Side-chain changes in a nanobody against a helix-turn-helix transcriptional regulator

The site on this Flavobacteriales helix-turn-helix transcriptional regulator mixes small apolar patches with charged side chains and exposed backbone. A binder must cover the apolar surface without stranding the polar groups beside it. All structures and outcomes here are computed from predicted complexes, and none is measured in an assay.

Target sequence: MVDKIDFQKALGRRIKDLRETKNVSQAELAALCNFEKSNMNRIESGKTCPSSYTLYKISTALEVKLSEVTSVIS

Starting nanobody: EVQLVESGGGLVQPGGSLRLSCAASDYTSNIDLMGWYRQAPGKGREFVAAIYTSGSTAYADSVKGRFTISRDNSKNTVYLQMNSLRAEDTAVYYCAARLSGGGGFGYWGQGTQVTVSS

This is the structural model for those sequences.
Amino acid sequence: MVDKIDFQKALGRRIKDLRETKNVSQAELAALCNFEKSNMNRIESGKTCPSSYTLYKISTALEVKLSEVTSVIS
Amino acid sequence: EVQLVESGGGLVQPGGSLRLSCAASDYTSNIDLMGWYRQAPGKGREFVAAIYTSGSTAYADSVKGRFTISRDNSKNTVYLQMNSLRAEDTAVYYCAARLSGGGGFGYWGQGTQVTVSS
Repeated sequence: MVDKIDFQKALGRRIKDLRETKNVSQAELAALCNFEKSNMNRIESGKTCPSSYTLYKISTALEVKLSEVTSVIS
Repeated sequence: EVQLVESGGGLVQPGGSLRLSCAASDYTSNIDLMGWYRQAPGKGREFVAAIYTSGSTAYADSVKGRFTISRDNSKNTVYLQMNSLRAEDTAVYYCAARLSGGGGFGYWGQGTQVTVSS
């Protein structure tokens, strides 16, 4: 069972990796999701645990499946 | 079918200003986000700014403080006020629109050239 803090860090890193693979800036992703850029930064750095709806918006904006966003253990 | 028409591009000296406009000429869909991208020769298309129908805005770090995106009350026209222009702002600027519930921008204008040169 992964600790919550470790899970948040893994999730944030996964989101950052997917975003960078798609050549989408943090500002652009925040804009597509209607987030403040500071909120996007907190998510990617693992400082907060985003809701499932927030993850859905991120997956839609990056044009990936939600399962790809939540696949934080290989 | 949504069509986007940009205007306001041109040649300007460094430190100058331009105002770009983008009008949706046929608006039969639920657009929730409009924005601007730019593409310099030999480079990829870069996000510049976006504005929601609610008025919420976002900017790329490279233009924050110099560029202002706005919309008129009709919600079919957006503007990009570009101040303190620099040579690196030279690009073709594209207007883009997203339909409600979408991921990314689905409609694009033809582009307008902005050249910053002394």

Numbering is sequential along each chain rather than by an antibody scheme. At the start, binder L33 and F105 rest against target L32, and binder F47 and A58 against target A31. Binder Y52 and R98 hydrogen-bond to the target backbone, while framework Y37 and D61 engage target E28 and K37, respectively. Each step mutates the current lead, initially this design, and is compared with it.

Step 1 makes Y to F at position 52 and T to R at position 53, both in CDR2. Predicted binding is weaker. Binder Y52 hydrogen-bonds to the backbone of target A31, L32 and N34, whereas F52, lacking the hydroxyl, only packs against A31 and N34. Position 53 makes no lasting contact either way, so the uncompensated loss of these bonds is a plausible cause.

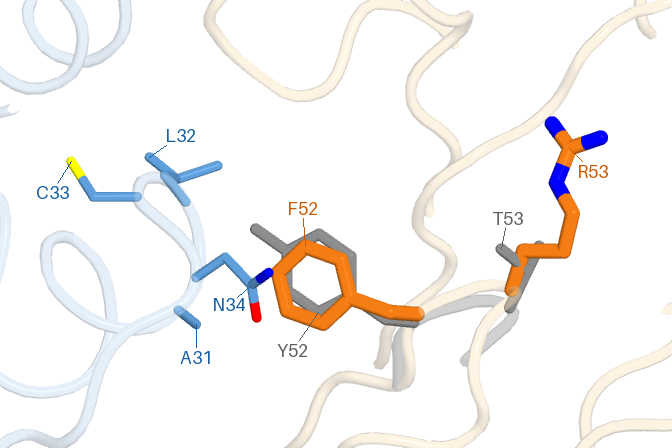
Y52F and T53R near target A31, L32 and N34, with old side chains gray, new ones orange and target residues blue. The close-ups each come from a single predicted structure, whose polar contacts are dashed; the text follows the consensus of the predictions, so the two can differ.

Step 2 combines Y to F at position 52 with G to S at position 103 in CDR3, and confers diminished predicted binding. The hydroxyl is again removed, and a small polar side chain appears where glycine grazes target L32, T60 and A61. The variant cannot be placed reliably, so its contacts are unknown.

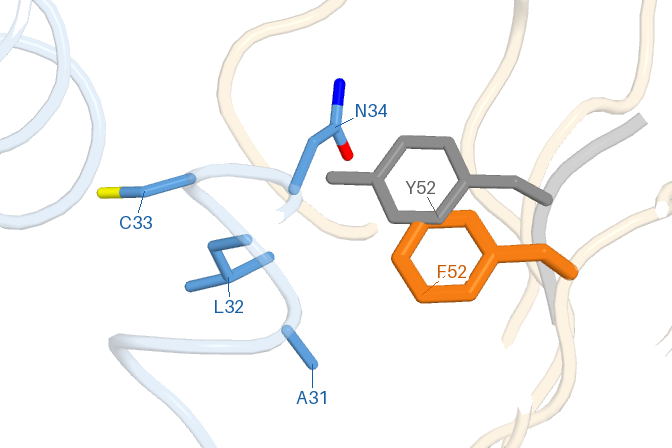
Y52F beside target A31, L32 and N34.

In step 3, with Y to F at position 59 in CDR2 and R to Y at position 98 in CDR3, computed affinity declines sharply. No dependable pose emerges. Binder Y59 only brushes target A27, so the likelier cause is replacing R98, whose long side chain reaches the backbone of target L32.

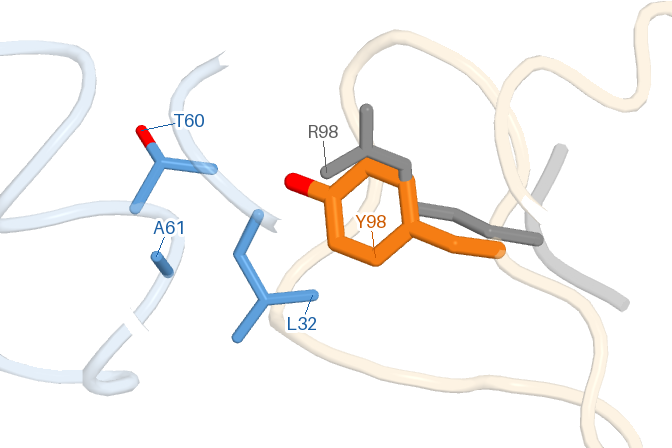
R98Y near target L32, T60 and A61.

For step 4, G to P at position 103 and F to R at position 105 in CDR3, predicted binding is down. Binder P103 just reaches target E63. Binder R105 forms a salt bridge with target E28 but gives up the aromatic packing on L32, and an exposed ion pair may be poor compensation for that apolar contact.

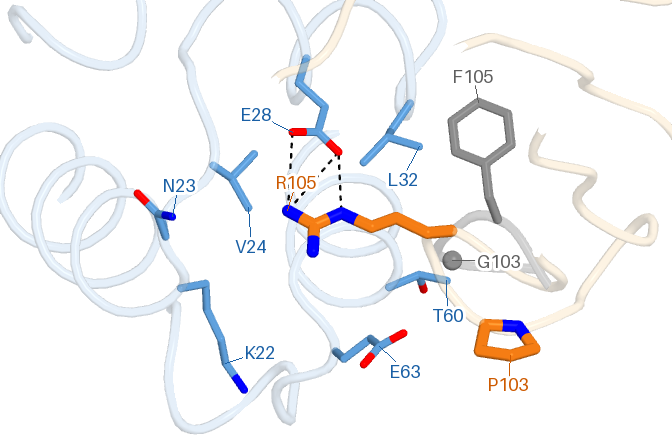
F105R and G103P near target E28, L32 and E63.

Step 5 makes T to P at position 57 in CDR2 and S to R at position 100 in CDR3. In silico, affinity improves over the current lead, and both mutations are carried forward. Neither position holds a stable target contact before or after, so contacts do not explain the gain.

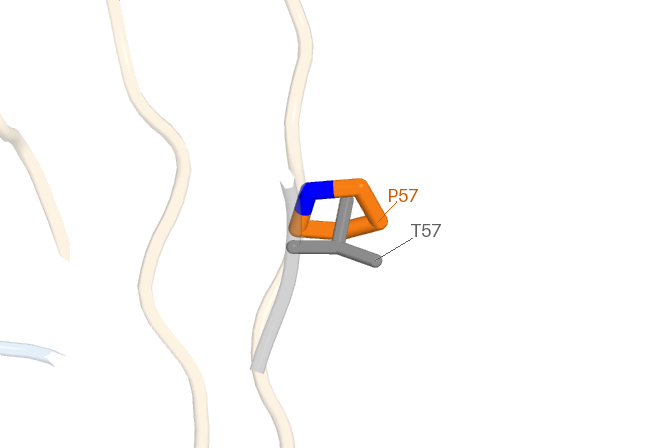
T57P, with no target residue close enough to draw.

Step 6 introduces G to L at position 103 and F to M at position 105. Predicted affinity is greatly lowered. Binder L103 packs against target T60, but M105 does not hold target L32, and binder Y52 loses its bond to that residue's backbone. A flexible methionine may cover the leucine less well than a flat ring.

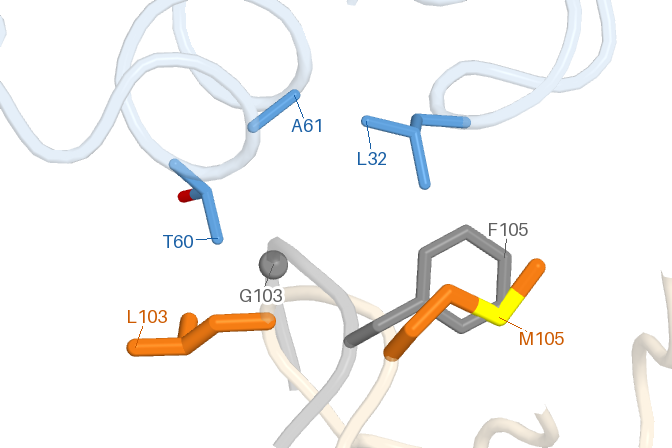
G103L and F105M near target L32, T60 and A61.

After step 7, R to L at position 98 and F to L at position 105, modelled binding is much weaker. Both original binder residues contact target L32, and leucine offers neither a hydrogen-bond donor nor an aromatic face. The variant's placement is too uncertain to show which loss matters more.

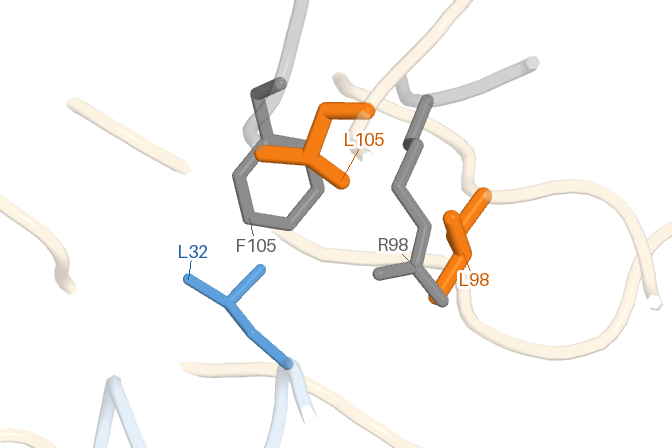
F105L and R98L beside target L32.

Step 8, L to I at position 33 in CDR1 with F to L at position 105, confers greatly diminished predicted binding. Binder I33 packs on target A31 instead of L32, Y52 also settles against A31, and L105 only skims L32. Both mutations preserve hydrophobicity, suggesting that shape matters around target L32.

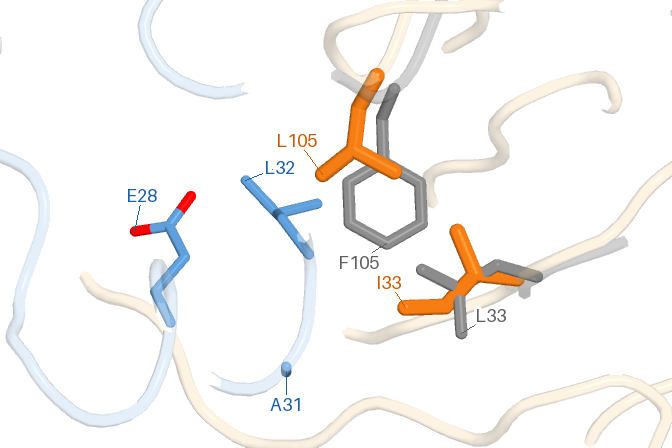
L33I and F105L near target E28, A31 and L32.

With L to K at position 33 and G to K at position 102 in CDR3, step 9 sees computed affinity fall steeply. No trustworthy pose is found. The first lysine puts charge where the binder meets apolar target L32, which is probably costly, and the second adds bulk where glycine grazes target T60.

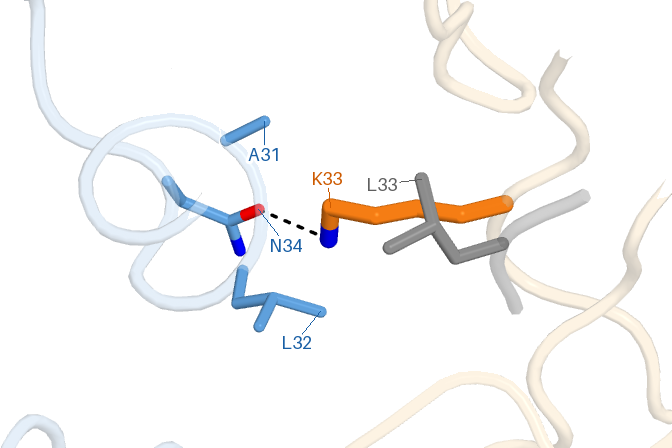
L33K near target A31, L32 and N34.

For step 10, Y to F at position 52 and R to Y at position 98, predicted binding is far down. The pair replaces both binder side chains that hydrogen-bond to the backbone of target L32. This may leave that backbone unsatisfied, although the complex is too uncertain to confirm it.

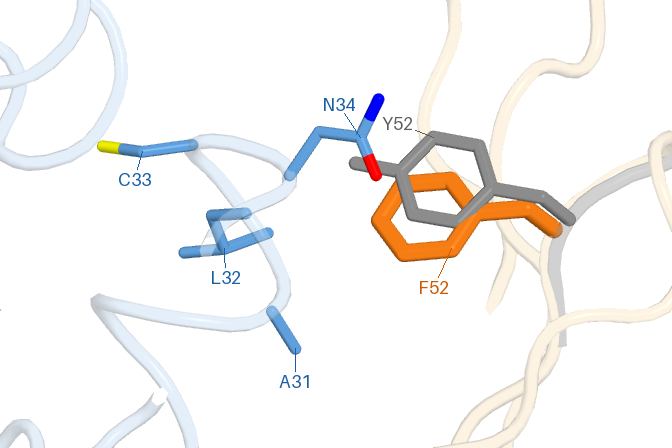
Y52F alongside target A31, L32 and N34.

Step 11 makes L to R at position 33 and Y to S at position 59. In silico, affinity drops far below the current lead, with no well-defined pose. Serine shortens a residue at the margin of target A27, while arginine, like lysine, seems ill suited to the apolar contact with target L32.

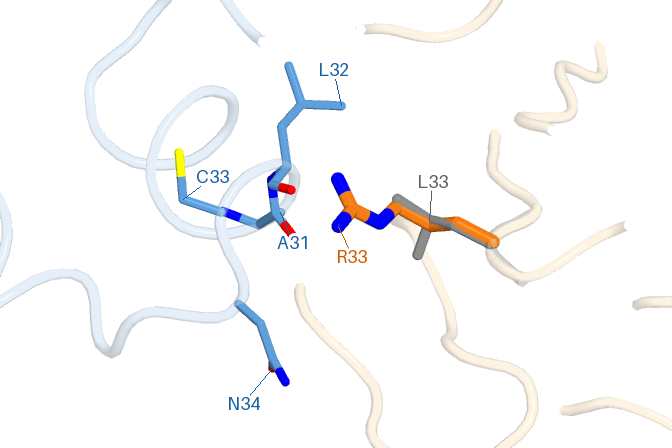
L33R near target A31, L32 and N34, with the variant laid onto the earlier design's pose.

Step 12 introduces A to N at position 58 in CDR2 and G to R at position 104 in CDR3. Predicted affinity is raised, and this becomes the current lead. Binder N58 keeps the packing on target A31 and adds a hydrogen bond to the F35 backbone, while binder Y52 gains packing on A31. Where glycine only grazed the target, R104 bonds to the backbone of A61 and L62, lies against E63 and forms a salt bridge with it. Both mutations add polar contacts without sacrificing apolar ones, and either may contribute.

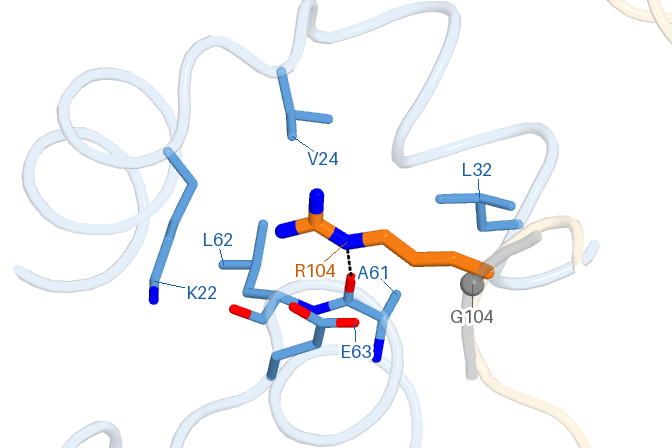
G104R near target A61, L62 and E63.

After step 13, L to V at position 33 and R to T at position 98, modelled binding is much weaker. Binder V33 packs on target N34 instead of L32, and T98 keeps no stable contact. Both replacements are probably too short to reach target L32.

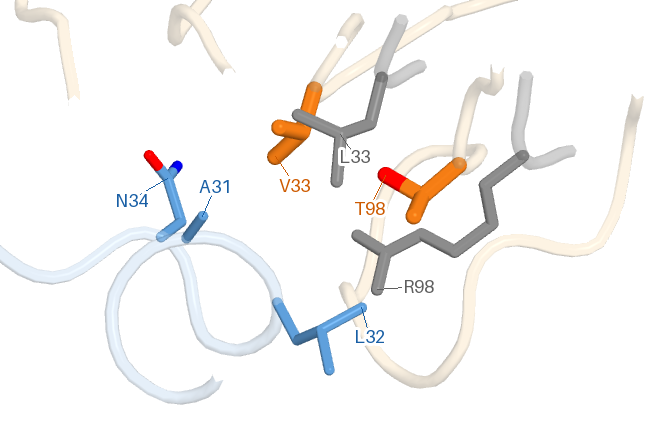
L33V and R98T near target A31, L32 and N34.

Step 14, L to Y at position 33 with R to V at position 98, confers greatly diminished predicted binding, and the variant cannot be positioned with confidence. Tyrosine may crowd the space beside target L32, and valine cannot supply arginine's hydrogen bond to its backbone.

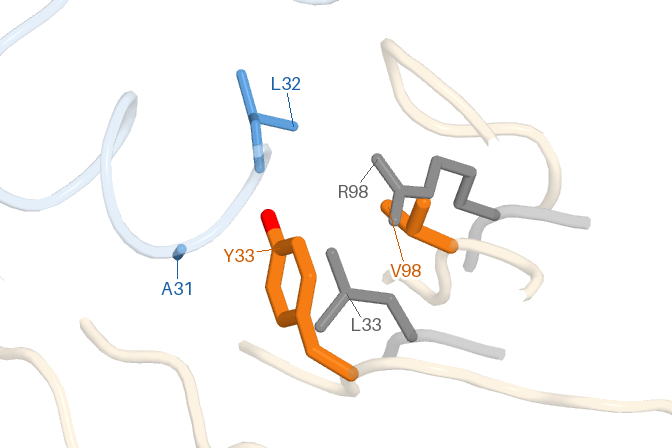
L33Y and R98V near target A31 and L32.

In step 15, with Y to D at position 52 and Y to M at position 59, computed affinity improves, and both mutations are kept. Binder D52 gives up tyrosine's backbone bonds and packing and only brushes target N34, while M59 remains marginal to target A27. However, binder R98 now packs on target L32 and hydrogen-bonds to N34, and binder N58 gains packing on target A30. The tyrosine's bonds are thus dispensable here. Removing the ring may let R98 move in, whereas phenylalanine keeps the bulk without the bonds, though neither mutation is tested alone.

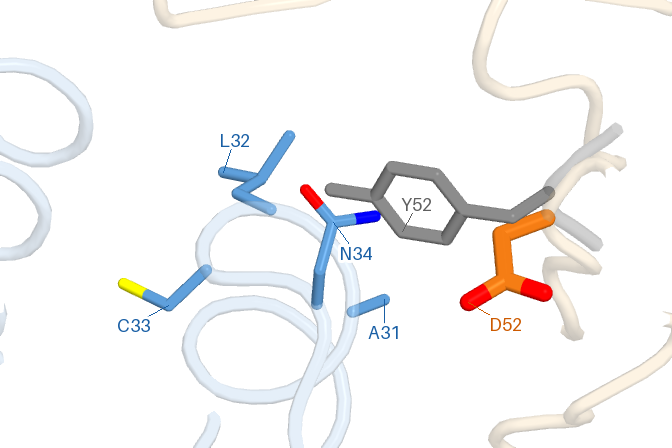
Y52D near target A31, L32 and N34.

For step 16, L to N at position 33 and N to D at position 58, predicted binding is far down. Binder N33 hydrogen-bonds to target N34 and the A31 backbone but abandons L32. Binder D58 still packs on target A30 and A31 but loses the F35 backbone bond, plausibly because a carboxylate lacks the amide's donor.

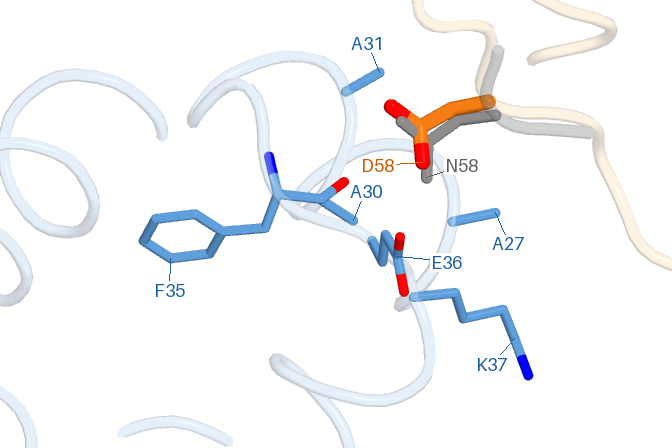
N58D near target A30, A31 and F35.

Step 17 makes N to I at position 58 and R to Y at position 98. In silico, affinity falls well below the current lead, and no credible pose results. Isoleucine cannot hydrogen-bond to target F35, and tyrosine is unlikely to reproduce arginine's contacts with target L32 and N34.

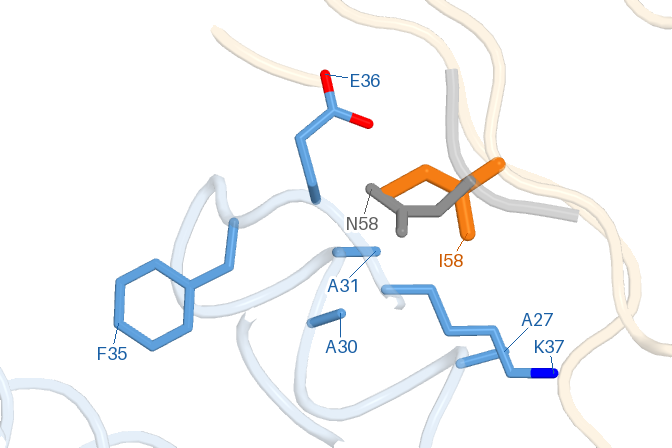
N58I near target A30, A31 and F35.

Step 18 introduces L to P at position 33 and R to G at position 104. Predicted affinity is greatly lowered. Binder P33 leaves target L32 and only skims A31 and N34. Binder G104 merely grazes L32, forfeiting the A61 backbone bond and E63 salt bridge, and binder R98 loses its bond to N34. These losses probably compound.

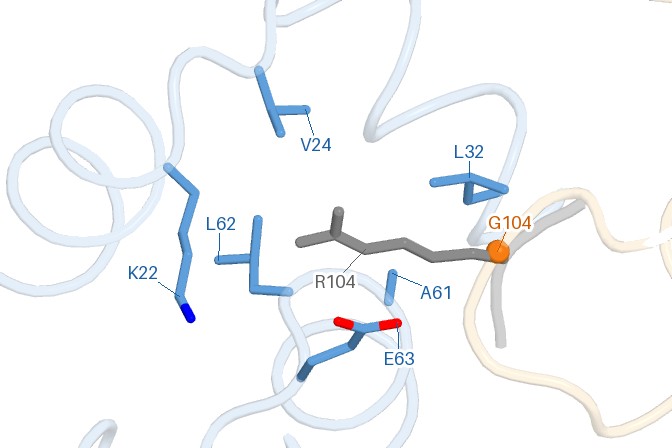
R104G near target A61, L62 and E63.

The best design is the lead from step 15, carrying D52, P57, N58, M59, R100 and R104. It is predicted to bind far better than the start, with moderate confidence in the modelled interface.

Final nanobody: EVQLVESGGGLVQPGGSLRLSCAASDYTSNIDLMGWYRQAPGKGREFVAAIDTSGSPNMADSVKGRFTISRDNSKNTVYLQMNSLRAEDTAVYYCAARLRGGGRFGYWGQGTQVTVSS

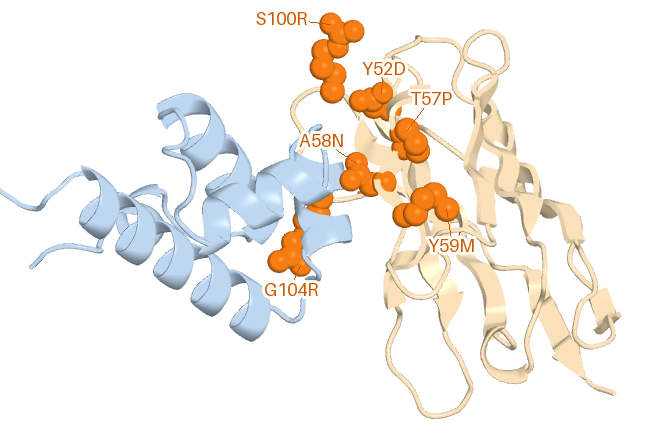
The final complex, with the target pale blue, the binder pale orange and side chains that differ from the start as orange spheres.

The predictions favor a binder that surrounds target L32 with leucine at position 33, phenylalanine at 105 and arginine at 98, which also bonds to the L32 backbone and to N34. Every variant altering one of these fares worse, although each carries a second mutation. Around this core, they favor an amide at binder position 58 for the target F35 backbone and arginine at 104 for target A61 and E63. Aspartate at binder position 52, paired with M59, is preferred to tyrosine. Framework Y37, F47 and D61 hold target A27, E28, A31 and K37 in the final model but are never varied. The changes to avoid are charge or altered shape at position 33, loss of the arginine at 98 or the ring at 105, phenylalanine at 52, and new polar contacts gained at the expense of packing on target L32.